The target is an IrrE N-terminal-like domain-containing protein, and the binder is an 87-residue minibinder.

Target sequence: MLSHNDIRIGFKKLGRKKVLGLAYKEENRIEIDSSLKGKDFINVTIHELLHILHPYLLEEEIDNSANVITHFLDKYGVIKTEENSNKIV

Starting binder sequence: MRRLEQFRGPLARSLAERYYRALRAGDEGRAERLTRRIRRLARRAGLSEDDADLFLSFAEFIDNGHFGPANMARLRRVFEALEEAMQ

Backbone model:
Amino acid sequence: MLSHNDIRIGFKKLGRKKVLGLAYKEENRIEIDSSLKGKDFINVTIHELLHILHPYLLEEEIDNSANVITHFLDKYGVIKTEENSNKIV
Amino acid sequence: MRRLEQFRGPLARSLAERYYRALRAGDEGRAERLTRRIRRLARRAGLSEDDADLFLSFAEFIDNGHFGPANMARLRRVFEALEEAMQ
Repeated sequence: MLSHNDIRIGFKKLGRKKVLGLAYKEENRIEIDSSLKGKDFINVTIHELLHILHPYLLEEEIDNSANVITHFLDKYGVIKTEENSNKIV
Repeated sequence: MRRLEQFRGPLARSLAERYYRALRAGDEGRAERLTRRIRRLARRAGLSEDDADLFLSFAEFIDNGHFGPANMARLRRVFEALEEAMQ
């Protein structure tokens, strides 16, 4: 069972390799393109983490999961103003 | 190699797989010869050097690369163009 203490994250310029991120499952390690910002950074980081946490999931399943999670974190997860904190569930 | 199944061209898929296997084996000579062949085929197919770079990077990182939807759409076109050039 993996915890956040078992996973390593690195940041590298990956644009020349044309990848946004890489998952090294045998090493419990991910690399994220250092140029990624905001929502793109969140999306790619979740995507690579899902490869480590659920190594048997298909790429399509991981991509969909990361997109859904990112969507809701972007819409509701960044609360910087009183307006966001007043939402009623 | 499930990530290759989304592309239709058997010759282009074989080319990507051979490059991947040469890299995994540490066979630098074979990888270099395949790189030159891929770039030559890309030029004959009317593809840019950047398109060839995308194909090579995809082949290198088949197992663990996250390319994004724009580059995956480009790859489909690149695989098709290479396949036609190889026939």

All structures and binding effects described here are computed, and only experiments could confirm them.

The first mutant combines R2W and S57E and is predicted to be strongly deleterious. In the starting design, the binder's Arg2 only grazes target Leu58, while Ser57, in the binder's third helix, lies against target Lys17 and hydrogen bonds to its backbone. The mutant cannot be placed reliably on the target, so there are no new contacts to compare and neither edit can be blamed alone. The starting sequence remains the working design.

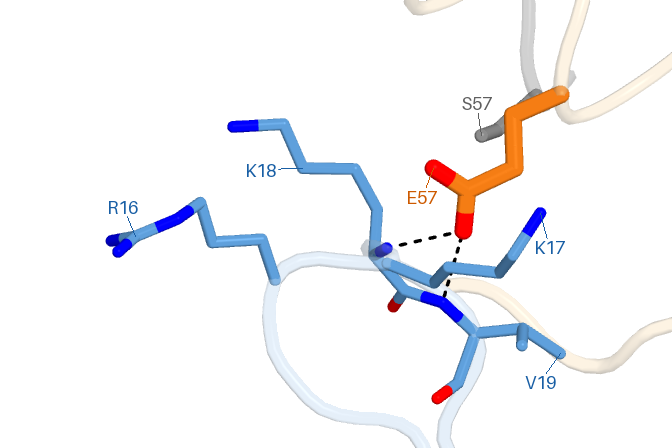
S57E beside target Arg16, Lys17, Lys18 and Val19, with the old side chain in gray, the new one in orange and target residues in blue. In every panel, a dashed line is a polar contact in that particular model; the discussion ignores those that don't recur across predictions.

G65S is also predicted to be strongly deleterious. Gly65 sits in the binder loop after the third helix and brushes target Val19, Gly21 and Leu22. Serine makes firmer contact with Val19, but the neighboring binder residue, His66, loses its packing on target Gly21 and its hydrogen bond to target Glu48. The loop may need glycine's small size or backbone freedom to seat position 66, and Gly65 stays.

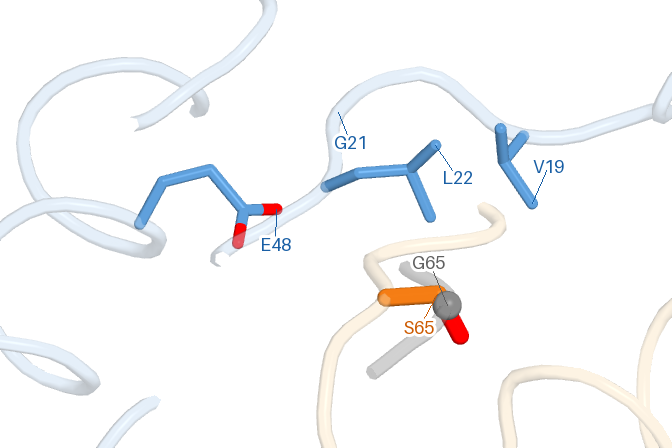
G65S with target Val19, Gly21, Leu22 and Glu48.

For H66Y, the predicted effect is beneficial. The binder's His66 forms backbone hydrogen bonds with Leu20 and Gly21 of a target strand, and its ring reaches Val44, His47 and Glu48 on a target helix. Tyrosine preserves the backbone pairing and the packing on Leu20, Val44 and His47. It gives up the packing on Gly21 and the hydrogen bond to Glu48, and bonds to target Asp63 instead. A longer aromatic side chain with a polar tip seems to suit this site, and Tyr66 enters the working design.

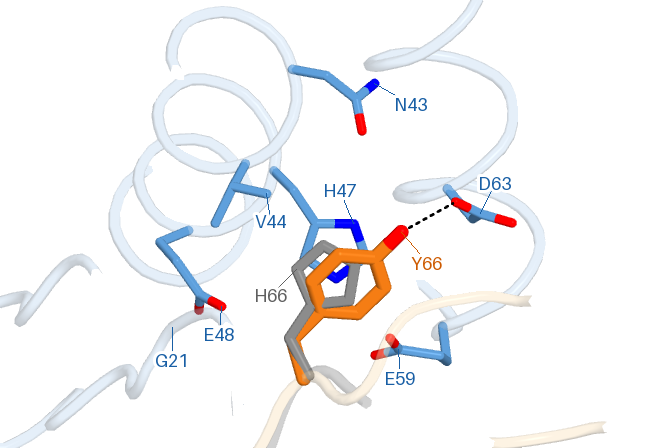
H66Y among target Gly21, Asn43, Val44, His47, Glu48, Glu59 and Asp63.

The L54E mutant is predicted to be deleterious. Leu54, in the binder's third helix, rests against target Lys18. Glutamate still touches that lysine but forms no salt bridge with it, despite the opposite charges. Much of a lysine side chain is hydrocarbon, and leucine is probably the better partner for that stretch. The working design keeps Leu54.

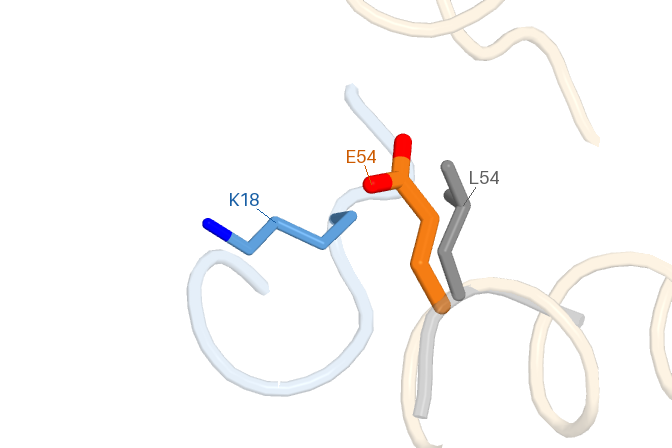
L54E next to target Lys18.

Making F61A is predicted to be strongly deleterious. The ring of Phe61, in the binder's loop, lies against target Lys17 and Leu22, whereas alanine makes only a glancing contact with Leu22. The salt bridge from binder Glu60 to Lys17 disappears too. The ring likely both covers a nonpolar patch and helps hold the lysine in position, and it is retained.

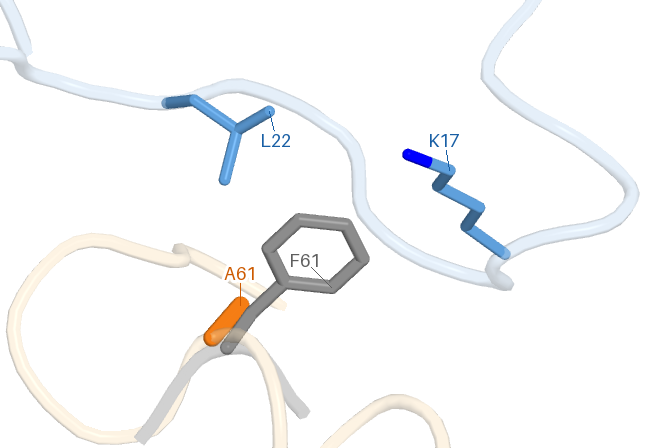
F61A with target Lys17 and Leu22.

N71K is predicted to be neutral. Asn71, in the binder's fourth helix, hydrogen bonds to the backbone of target Lys18; lysine keeps that bond and adds packing on the same residue. Nearby, binder Ser57 shifts its packing from target Lys17 to Lys18, Phe61 picks up target Val19, and Glu60 loses its salt bridge to Lys17. These gains and losses may roughly cancel, and the edit is not carried forward.

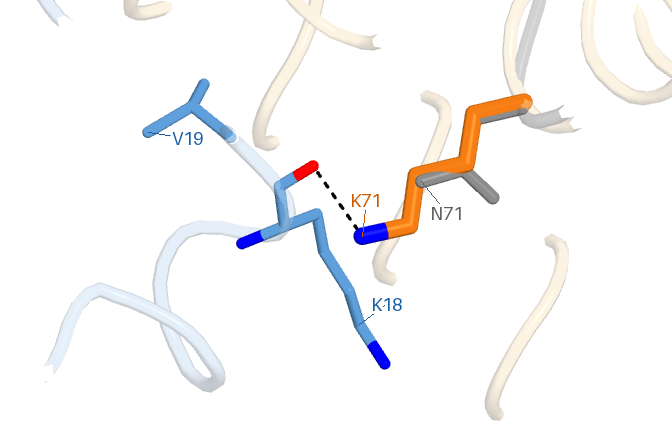
N71K near target Lys18 and Val19.

N64V is predicted to have a beneficial effect. The binder's Asn64 pairs backbone to backbone with target Ala23 and also bonds to that backbone through its side chain. Valine keeps the pairing and replaces the side-chain bond with packing on Ala23 and target Tyr24. As a branched, nonpolar residue that favors extended backbones, it plausibly suits the edge of a strand.

The binder's N-terminus also engages: Met1 forms a backbone hydrogen bond with target Pro55 and touches Leu58, and Arg3 forms a salt bridge with target Glu48. Binder Asn71 loses its bond to target Lys18. Val64 joins Tyr66 in the working design.

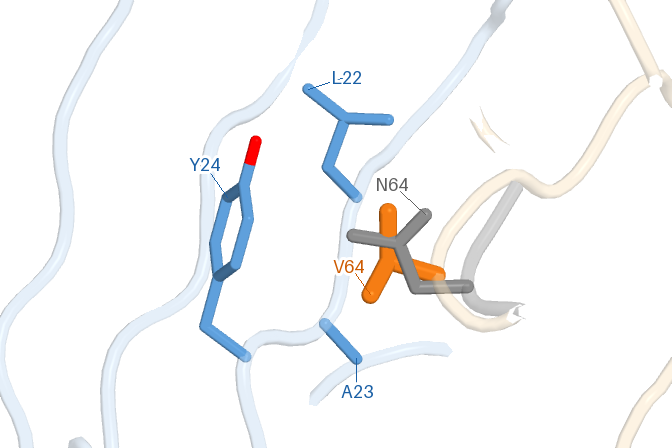
N64V alongside target Leu22, Ala23 and Tyr24.

With L54Q, the predicted effect is strongly deleterious. Like leucine, glutamine lies against target Lys18, and it adds a hydrogen bond to that residue's backbone. However, the binder shifts on the target, and Met1 and Arg3 lose their contacts with target Pro55, Leu58 and Glu48. Both polar replacements at position 54 fare worse than leucine, which suggests that nonpolar contact matters here. Leu54 stays.

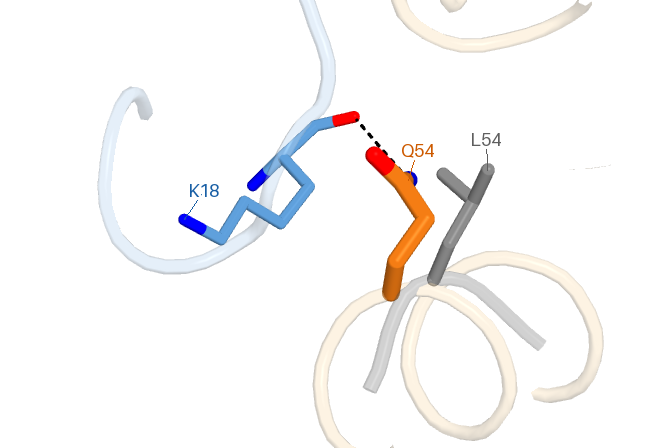
L54Q next to target Lys18.

The Y20H mutant is predicted to be neutral. Position 20 lies in the binder's first helix, where neither tyrosine nor histidine makes lasting contact with the target. The backbone hydrogen bond between binder Met1 and target Pro55 is lost at no evident cost, so that bond alone probably contributes little. The working design is unchanged.

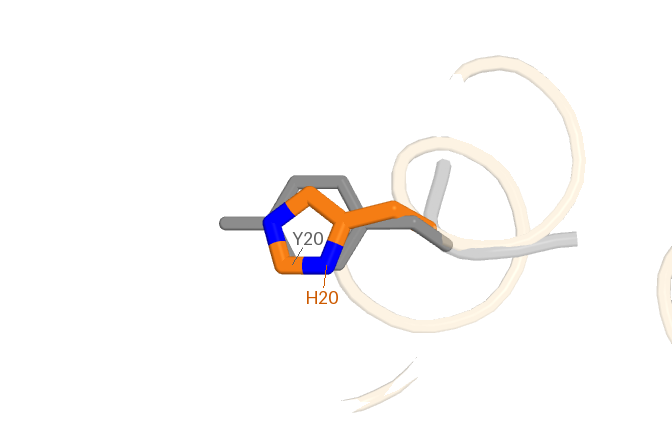
Y20H, with no target residue close enough to be drawn.

Together, F67Y and A70E are predicted to be beneficial. Tyrosine at binder loop position 67 covers target Lys18 and Val19 just as phenylalanine does. Position 70, in the fourth helix, has no persistent target contact as either alanine or glutamate, and binder Tyr66 loses its packing on target Leu20. The contacts do not explain the improvement, and neither edit can take the credit alone. Both enter the working design.

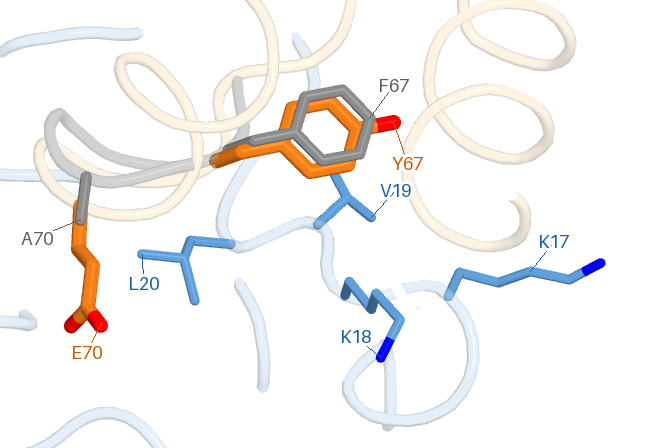
F67Y and A70E with target Lys17, Lys18, Val19 and Leu20.

S57Q is predicted to be strongly deleterious. The binder's Ser57 touches target Lys17 and hydrogen bonds to its backbone. Glutamine does the same and extends both kinds of contact to Lys18, while the backbone of binder Met1 gains a hydrogen bond to target Lys25. These added contacts do not account for the outcome. A longer side chain may fit poorly so close to the target backbone, which would also be consistent with the earlier mutant containing S57E. Serine is kept.

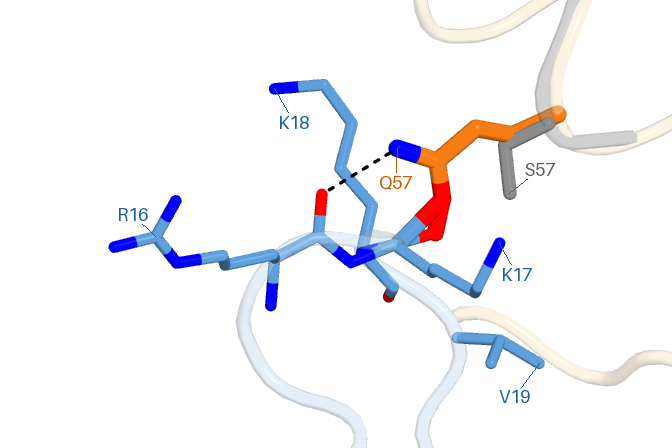
S57Q beside target Arg16, Lys17, Lys18 and Val19.

The reversion Y66H is predicted to be strongly deleterious. Histidine keeps the backbone pairing with target Leu20 and Gly21 and the packing on Val44 and His47. It also touches Leu20 and Glu48 and hydrogen bonds to Glu48, and binder Asn71 regains its bond to the backbone of target Lys18. However, binder Met1 and Arg3 lose their hold on target Pro55, Leu58 and Glu48. The choice of ring at position 66 thus appears to affect how the N-terminus sits, and Tyr66 remains.

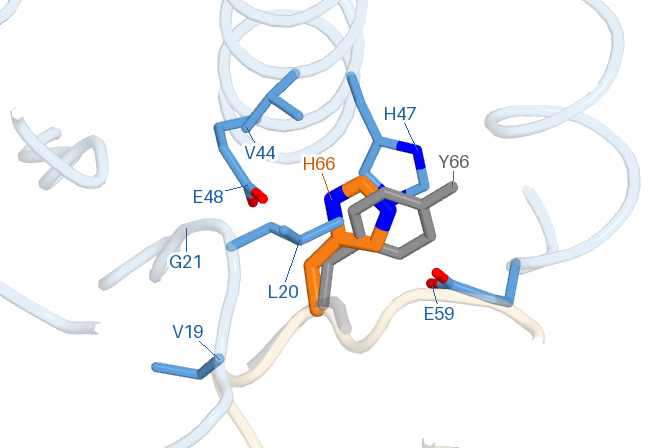
Y66H among target Val19, Leu20, Gly21, Val44, His47, Glu48 and Glu59.

Pairing F61K with Y67F gives a mutant predicted to be deleterious. In the working design, Phe61 spans target Lys17, Val19 and Leu22. Lysine retains only Leu22 and brings a positive charge to a lysine-rich part of the target. At binder position 67, phenylalanine contacts target Lys18 and Val19 as tyrosine does. The lost packing makes F61K the likelier cause, although the edits are not separated, and neither is adopted.

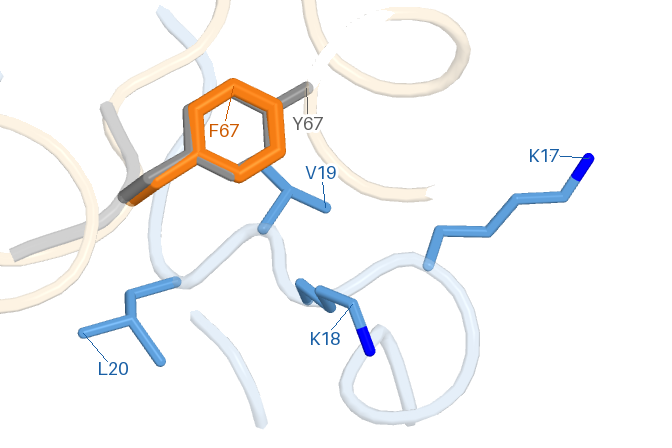
Y67F with target Lys17, Lys18, Val19 and Leu20.

The predicted effect of F61A with G68A is strongly deleterious. The edits remove the binder ring that covers target Lys17, Val19 and Leu22 and add a methyl group where binder Gly68 skims target Leu20. No dependable bound arrangement emerges. Since F61A alone is already very costly in an earlier background, this mutant says little about position 68. Both edits are discarded.

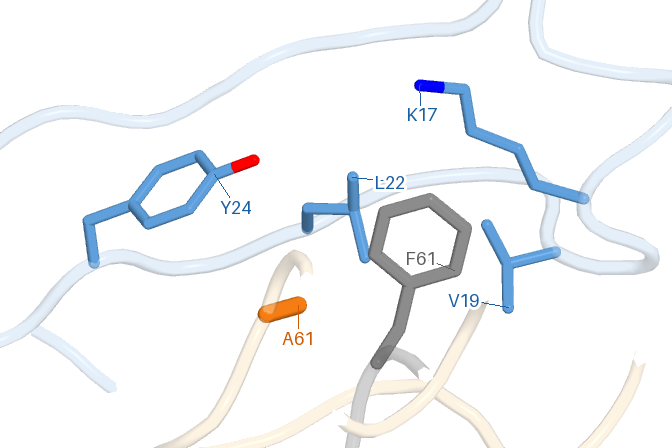
F61A with target Lys17, Val19, Leu22 and Tyr24.

Y66F, which removes only a hydroxyl group, is predicted to be strongly deleterious. Phenylalanine maintains the backbone pairing with target Leu20 and Gly21 and the packing on Val44 and His47, and adds packing on Leu20. As with histidine, binder Asn71 regains its bond to target Lys18 while Met1 and Arg3 lose their target contacts. The hydroxyl appears to matter, but its earlier bond to target Asp63 is not among the working design's contacts, so the reason is uncertain. Tyr66 is retained.

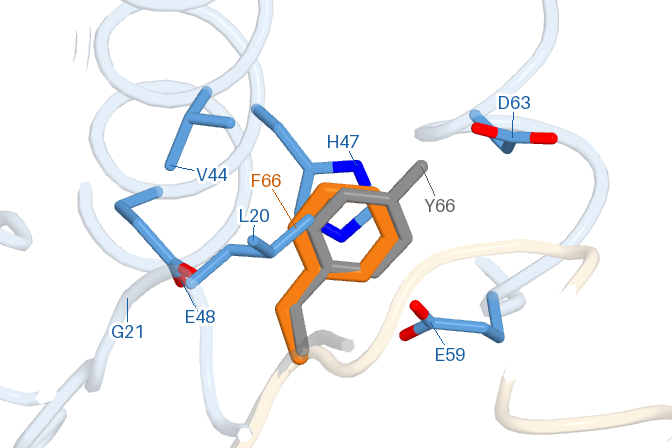
Y66F among target Leu20, Gly21, Val44, His47, Glu48, Glu59 and Asp63.

Combining E60M and V64W is predicted to be strongly deleterious. Methionine cannot form the salt bridge that binder Glu60 makes with target Lys17, and tryptophan is far bulkier than the valine lying against target Ala23 and Tyr24. The mutant has no credible modelled placement on the target, and either edit or both could be responsible. The working design stays as it is.

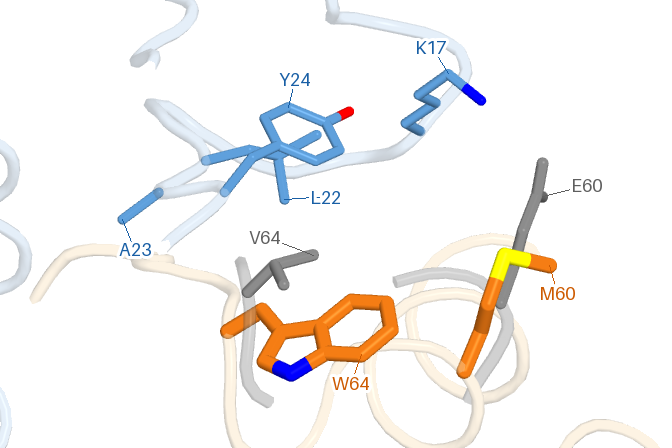
V64W and E60M with target Lys17, Leu22, Ala23 and Tyr24.

The best design overall carries N64V, H66Y, F67Y and A70E. It is predicted to be a large improvement on the start, and its interface is modelled with confidence.

Final binder sequence: MRRLEQFRGPLARSLAERYYRALRAGDEGRAERLTRRIRRLARRAGLSEDDADLFLSFAEFIDVGYYGPENMARLRRVFEALEEAMQ

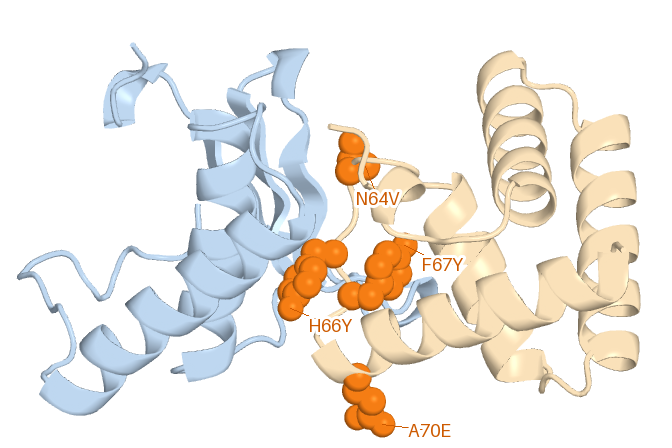
The final complex, with the target in pale blue, the binder in pale orange and the side chains that differ from the start as orange spheres.

The predictions favor a binder loop that pairs its backbone with the target strand at Leu20, Gly21 and Ala23. That loop does best with a compact nonpolar valine at 64 against target Ala23 and Tyr24, glycine at 65, and tyrosine at 66 against target Val44 and His47. Aromatic rings flank this stretch: Phe61 covers target Lys17, Val19 and Leu22, and Tyr67 covers Lys18 and Val19, though tyrosine's advantage at 67 is not isolated.

Around the target's Lys17 and Lys18, the favored design mixes charge with close packing. Binder Asp50 and Glu60 supply salt bridges, while the predictions prefer nonpolar Leu54 against Lys18 and small, polar Ser57 against the Lys17 backbone. A further patch comes from the binder's N-terminus, with Met1 at target Pro55 and Leu58, Arg3 at Glu48 and His51, and Gln6 at Glu59, although no single edit tests these positions.

The predictions argue against polar residues at binder position 54, longer side chains at 57, loss of the ring at 61, serine at 65, and histidine or phenylalanine at 66. An extra local hydrogen bond is not enough to make an edit favorable, particularly when contacts elsewhere are lost.